Target, the bacterial UPF0102 protein ENM58_06780 (possibly one domain of it): MFWRRKPLSNVELGRLAERRAEKFLRSRGYKILHRNMRLRGGEIDIVADHKGTLVFVEVKARSSNEFGTPAEGVNERKRKRLINLALEYIARYENEWRDCRFDVVEVYMSRDGKVKQINLIQNAFDAQV

Starting nanobody (VHH): QVQLVESGGGLVQAGGSLRLSCAASGRTSGIGMMGWFRQAPGKERDIVAAIILKDGRAYYADSVKGRFTISRDNAKNTVYLQMNSLKPEDTAVYYCNAHTLSSRSFRLRLSWGQGTQVTVSS

Folding the sequences together gives this model.
Amino acid sequence: MFWRRKPLSNVELGRLAERRAEKFLRSRGYKILHRNMRLRGGEIDIVADHKGTLVFVEVKARSSNEFGTPAEGVNERKRKRLINLALEYIARYENEWRDCRFDVVEVYMSRDGKVKQINLIQNAFDAQV
Amino acid sequence: QVQLVESGGGLVQAGGSLRLSCAASGRTSGIGMMGWFRQAPGKERDIVAAIILKDGRAYYADSVKGRFTISRDNAKNTVYLQMNSLKPEDTAVYYCNAHTLSSRSFRLRLSWGQGTQVTVSS
């Protein structure tokens, strides 16, 4: 039975990772437009403006012991899902259409919620060479 | 590269109808969404309608709901804007646009047509 210093749930860790990613993105000149945007096809973790570009950001909470390993690749089904979410967001919420990109923020943290490292990967879903 | 060509504009009396067409050519396989914007003299460019090509979901500005219908013909790579019950305030240059997935990178790139004039007389 846990009574102190218990690990956070995956939901709690994900929520914390999103808060830390948002703070990190602001420090990098991103203007946060929406968080946890619910759409017909799912959720977008963060929608932001960065230097006039509309940016859709996926936040990944990762174990501290995964630091230094390559980010997980993106399959075609995930790419299609992200495109559909982005198009729905633009159609519903953007009065002026513009170029868009997809970024990832990786938040490396321990099970108790201590954040060790945050990595920003701009254009994270580009094809690998 | 996607090229967009609008047609169907013209002069019409208030209460009348027009149908705009936007034909897409070039790298059309990557188009995810097409839309119509308009710009009246001295005003900013405003969204009118959008259609997601994969599933046909359509979205409208409040000012045109119930009067305008966006539709698609995938075989012709063309979208249409049926404009009914036209009002003088609908007078504008109408622009077609498209969001296309870039072939080199996972980004959405915006393309614009050159526009077609719609004039609604009272």

The site comprised a helical face of the target (R79 to R92), the following loop (E94 to D99), a strand (C100 to F102), and loop residues R40 and N123 to A127. The binder's CDR3 lay along the strand, while CDR1, CDR2 and framework side chains met the helix and the target's W97. Numbering is sequential along each chain. All structures and binding outcomes here were computed, and none came from measurement. The starting design was the first lead.

## Variant 1: positions 97, 101, 109

With N to D at position 97, L to F at 101 and R to Y at 109, predicted binding weakened greatly relative to the current lead. The original residues had touched the target's W97, packed on I83 and formed a salt bridge with D99, respectively. No reliable pose emerged, so no single edit could be blamed.

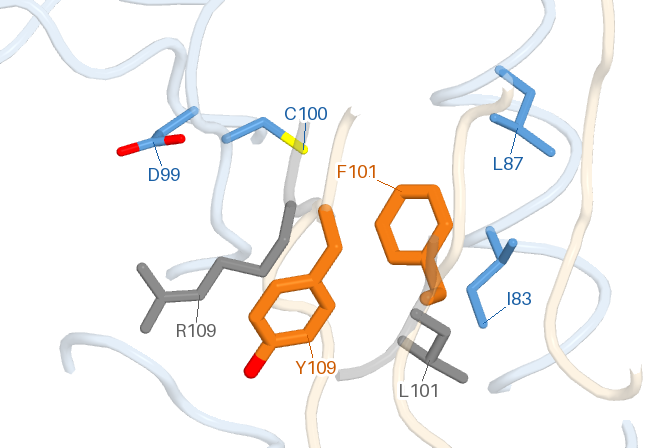
L to F at 101 and R to Y at 109, with old side chains gray, new ones orange, and target I83, L87, D99 and C100 blue. Here and below, any dashes link polar atoms that lie close in one sampled model; the description keeps to bonds found in a majority of the models.

## Variant 2: position 57

After R to K at position 57, predicted affinity was roughly maintained. Lysine still lay against the target's R40 but lacked arginine's salt bridge to E88. That bridge may have been worth little, since it came with a positive charge close to R40.

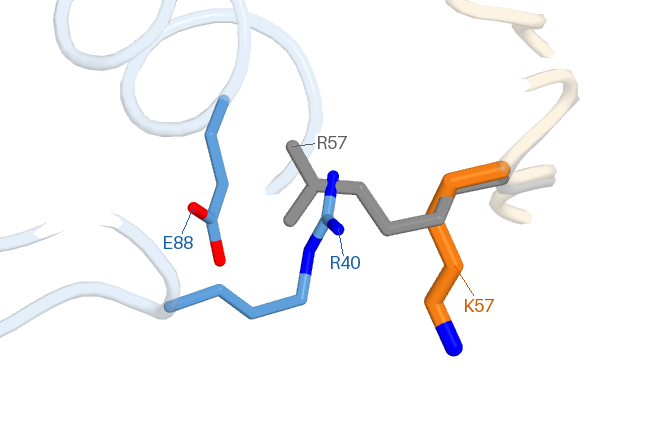
R to K at 57, with target R40 and E88.

## Variant 3: positions 59, 106, 108

Next came Y to L at position 59, F to Y at 106 and L to I at 108, predicted to reduce binding sharply. The binder's Y59 had covered the target's A91 and R92, F106 had nestled among R79, L82, I83, F102 and F125, and L108 had met I83, L87 and C100. The variant could not be placed confidently, leaving the cause unresolved.

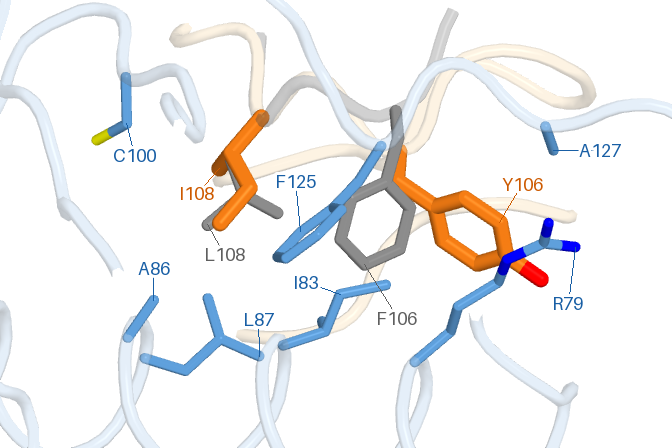
F to Y at 106 and L to I at 108, with target R79, I83, L87, C100 and F125.

## Variant 4: positions 54, 57, 59

For K to D at position 54, R to K at 57 and Y to G at 59, the predicted outcome was a large loss of affinity, with no dependable pose. The binder's K54 had only grazed the target's N84, and lysine at 57 had been tolerated alone. Stripping the ring off the target's A91 and R92 was a plausible cause, though not an isolated one.

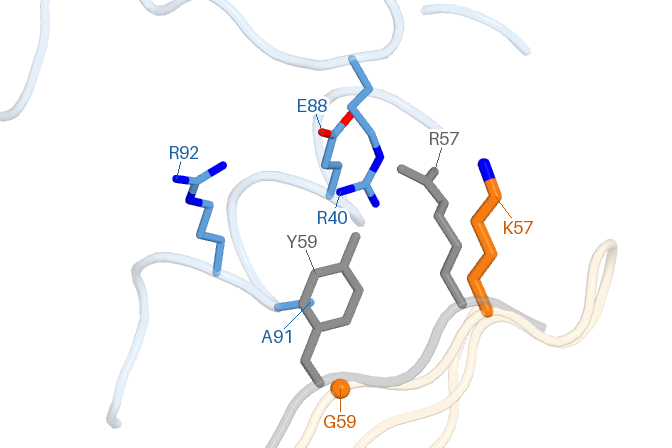
R to K at 57 and Y to G at 59, with target R40, E88, A91 and R92.

## Variant 5: positions 59, 106, 107

The binder carrying Y to N at position 59, F to Y at 106 and R to G at 107 fell far short of the current lead in predicted binding. Asparagine kept the target's A91 but lost R92, and glycine only brushed R101, where arginine had packed. Tyrosine sat outside phenylalanine's pocket, and the binder's L108 lost the target's I83. The hydroxyl may have suited that largely nonpolar pocket poorly, but glycine could also have loosened the loop.

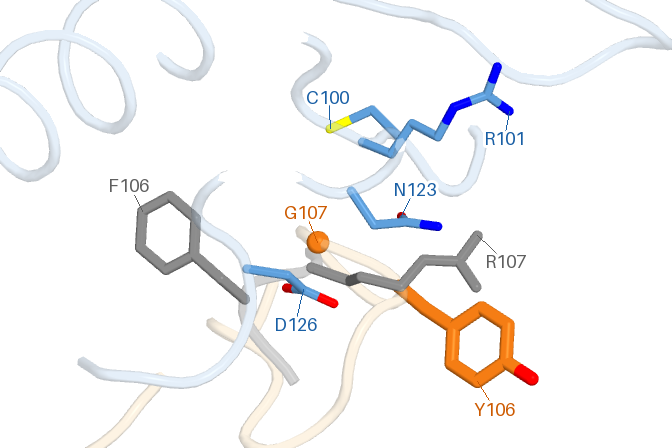
F to Y at 106 and R to G at 107, with the old binder laid onto the new pose beside target C100, R101, N123 and D126.

## Variant 6: position 103

With S to P at position 103, predicted binding was essentially unchanged. Neither residue made lasting contact with the target, and CDR3 apparently accommodated proline's restricted backbone.

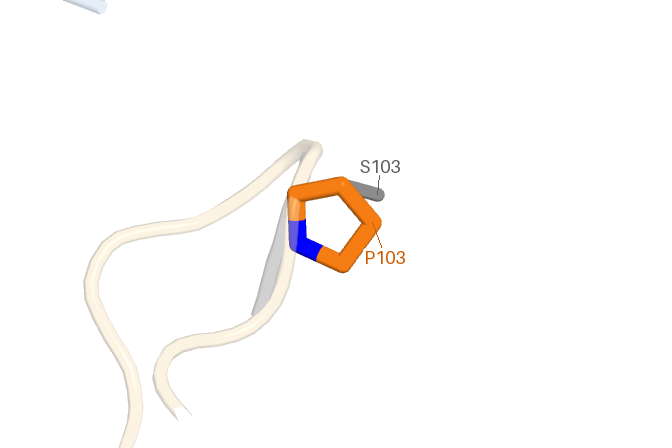
S to P at 103, with no target residue close enough to draw.

## Variant 7: position 58

Following A to T at position 58, modelled affinity held about level. Both side chains stayed clear of the target, so the added bulk and hydroxyl presumably had nothing there to engage.

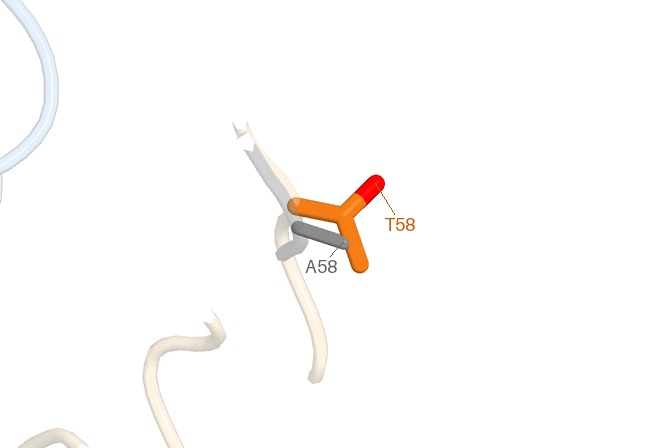
A to T at 58, with no target residue close enough to draw.

## Variant 8: positions 33, 57, 109

Combining M to W at position 33, R to K at 57 and R to Y at 109 was predicted to reduce binding severely, and gave no trustworthy pose. Methionine had fitted among the target's L87, I90, A91 and W97, where a rigid indole might have been too large. Tyrosine also could not form the salt bridge to the target's D99, so either edit might have contributed.

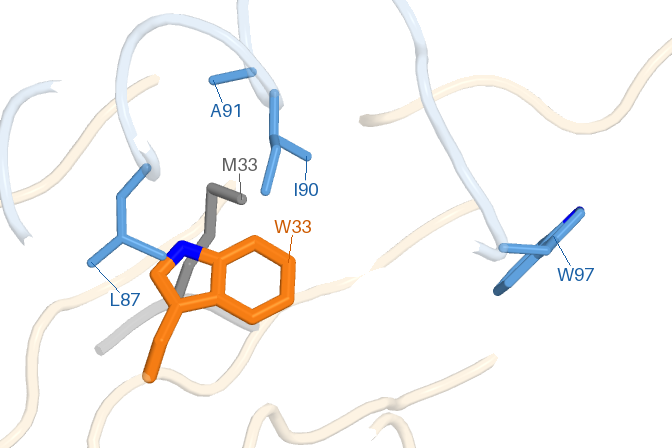
M to W at 33, with target L87, I90, A91 and W97.

## Variant 9: position 34

For M to Y at position 34, the predicted outcome was a gain of affinity, and this became the current lead. Both residues only skimmed the target's W97, so direct contact did not explain it. The binder's H99 newly packed on the target's L87, suggesting an indirect effect on the neighbouring loops.

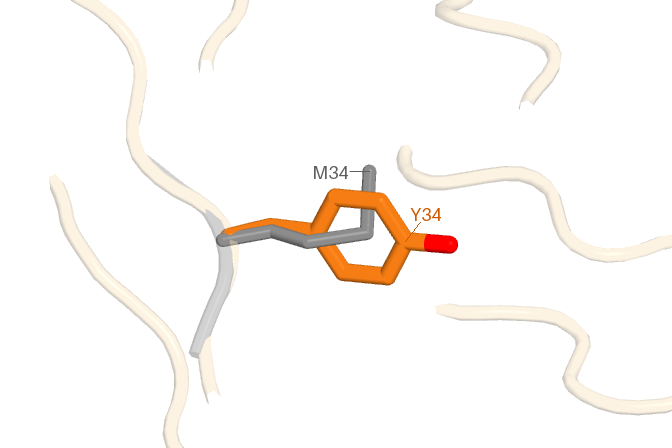
M to Y at 34, with no target residue close enough to draw.

## Variant 10: position 97

The binder carrying N to Y at position 97 greatly underperformed the current lead in predicted binding. Asparagine had packed on the target's W97, whereas tyrosine hardly reached it, and the binder's M33, A50 and H99 lost it too. The larger ring probably disrupted the cradle around that tryptophan.

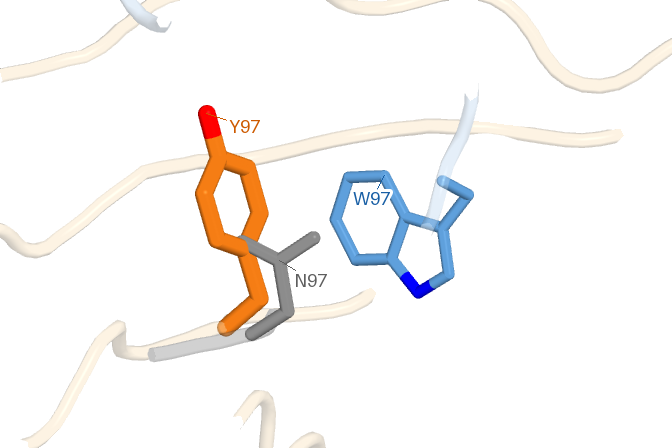
N to Y at 97, with target W97.

## Variant 11: position 108

With L to F at position 108, predicted binding weakened. Phenylalanine still packed on the target's I83, L87 and C100, but the backbone pairing with C100 disappeared, as did hydrogen bonds to R98 and N123. The ring likely pushed CDR3 off the strand, and new contacts with the target's N95 did not compensate.

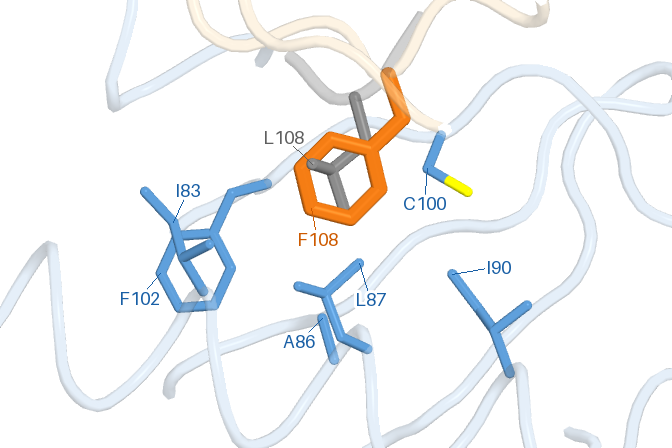
L to F at 108, with target I83, L87, I90, C100 and F102.

## Variant 12: position 57

After R to I at position 57, computed affinity stayed about the same. Isoleucine retained packing on the target's R40 while giving up the E88 salt bridge. Together with the lysine result, this suggested that charge here mattered little overall.

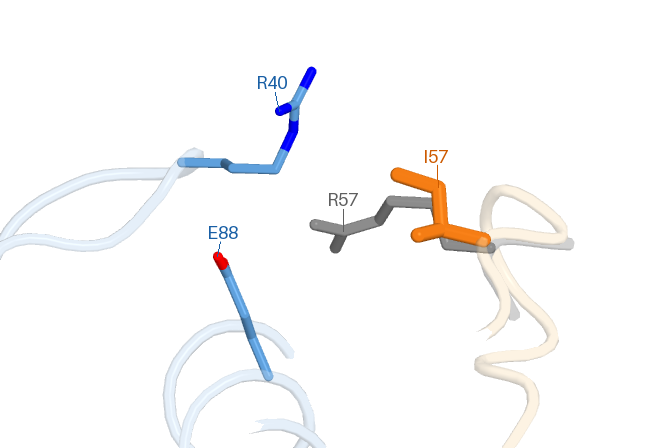
R to I at 57, with target R40 and E88.

## Variant 13: position 50

Changing A to T at position 50 was predicted to reduce binding. Threonine kept alanine's contact with the target's W97 and added A91, but the binder's H99 lost its packing on L87 and its hydrogen bond to R98. A branched side chain in this tight spot may have nudged the surfaces apart.

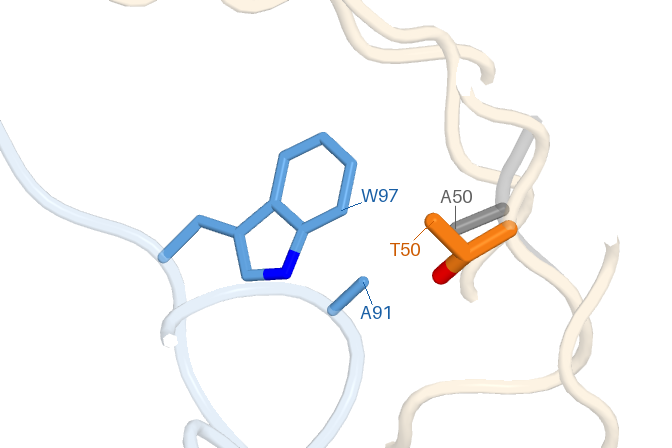
A to T at 50, with target A91 and W97.

## Variant 14: position 110

For L to F at position 110, the prediction was a loss of affinity. Leucine had packed on the target's W97 and R98 and made a backbone hydrogen bond to D99, while phenylalanine held no stable contact. The pose shifted, gaining contacts with the target's N95 and E88 but pulling the binder's F106 off R79 and F125. The ring apparently did not fit leucine's space.

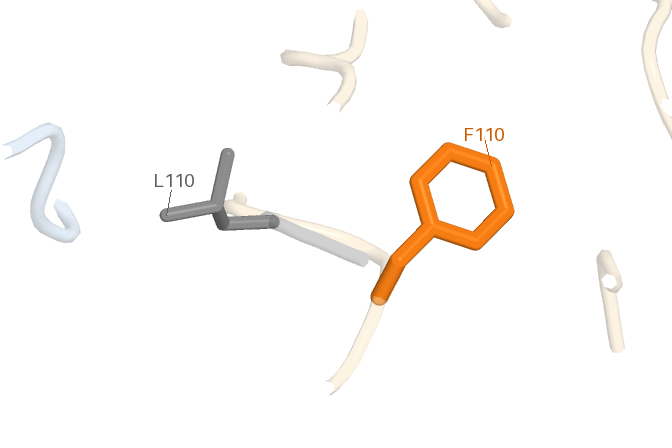
L to F at 110, with the old binder laid onto the new pose and no target residue close enough to draw.

## Variant 15: position 99

The binder carrying H to K at position 99 trailed the current lead by a wide margin in predicted binding. Lysine kept the target's I90 and the hydrogen bond to the R98 backbone, but lost L87 and W97. The binder's A50 also came off that tryptophan. A charge was probably costly in such nonpolar surroundings.

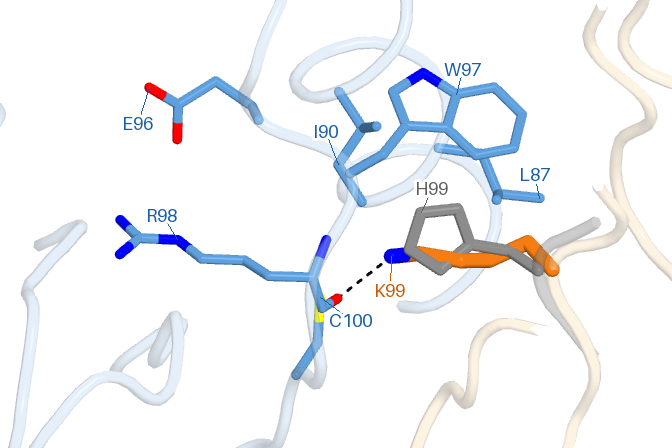
H to K at 99, with target L87, I90, W97 and R98.

## Variant 16: position 99

With H to L at position 99, predicted binding improved, making this the current lead. Leucine preserved packing on the target's L87, I90 and W97 without the hydrogen bond to R98. Since lysine had kept that bond and fared badly, nonpolar fit seemed to matter more.

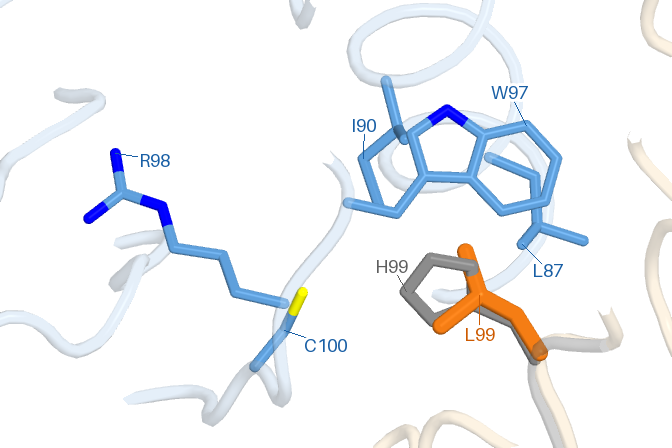
H to L at 99, with target L87, I90, W97, R98 and C100.

## Variant 17: positions 32, 33, 105

Following G to V at position 32, M to L at 33 and S to T at 105, predicted affinity increased, and all three edits were kept. Valine packed on the target's L87 and threonine on D126, both only grazed by their predecessors. Leucine held L87, I90 and W97, while A91 passed to the binder's A50. The binder's R104 gained backbone pairing with the target's A127, although L99 lost L87 and F106 lost its hydrogen bond to D126. Modestly fuller packing may have helped, but no edit was tested separately.

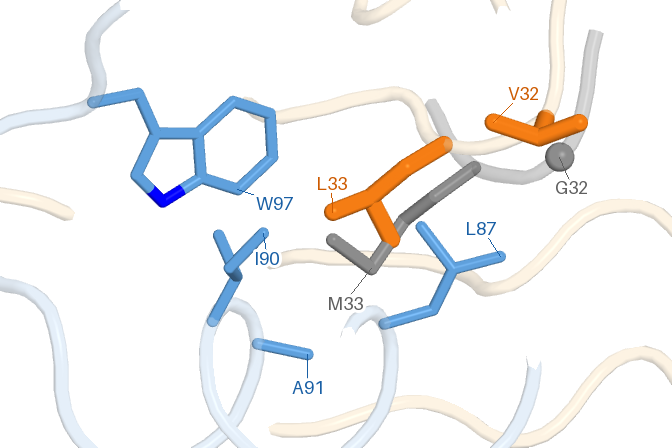
G to V at 32 and M to L at 33, with target L87, I90, A91 and W97.

## The resulting design

The best design overall was variant 17: QVQLVESGGGLVQAGGSLRLSCAASGRTSGIVLYGWFRQAPGKERDIVAAIILKDGRAYYADSVKGRFTISRDNAKNTVYLQMNSLKPEDTAVYYCNALTLSSRTFRLRLSWGQGTQVTVSS

It carried V32, L33, Y34, L99 and T105, had a confidently modelled interface, and was predicted to bind far better than the start.

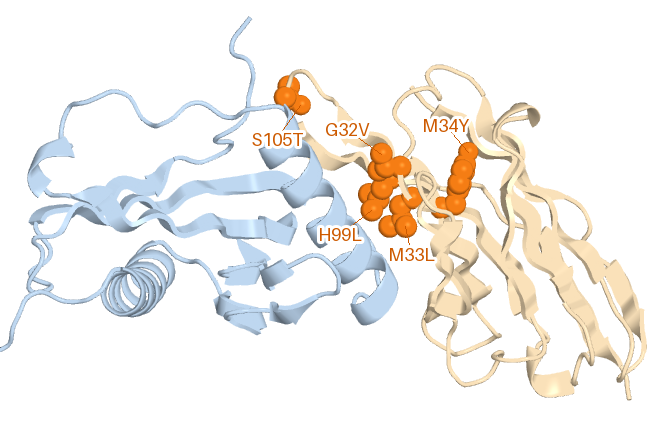
The whole final complex, with the target pale blue, the binder pale orange and side chains differing from the start as orange spheres.

## What this target wants

The predictions favored close nonpolar packing on the target's L87, I90 and W97. On the binder, that meant leucine at 99, compact residues at 50 and 97, and framework F37 and I47 around the tryptophan. Tyrosine at 34 seemed to help indirectly, while V32, L33 and T105 were supported only as a set.

Along the target's strand, they favored leucines at binder positions 108 and 110, with backbone hydrogen bonds to C100 and D99. The binder's F106, Y59 and salt-bridging R109 looked worth keeping, though they were only replaced in combinations. Positions 57, 58 and 103 tolerated the edits tried.

The predictions disfavored lysine at 99, threonine at 50 and aromatic rings at 97, 108 or 110, where extra bulk tended to cost contacts elsewhere.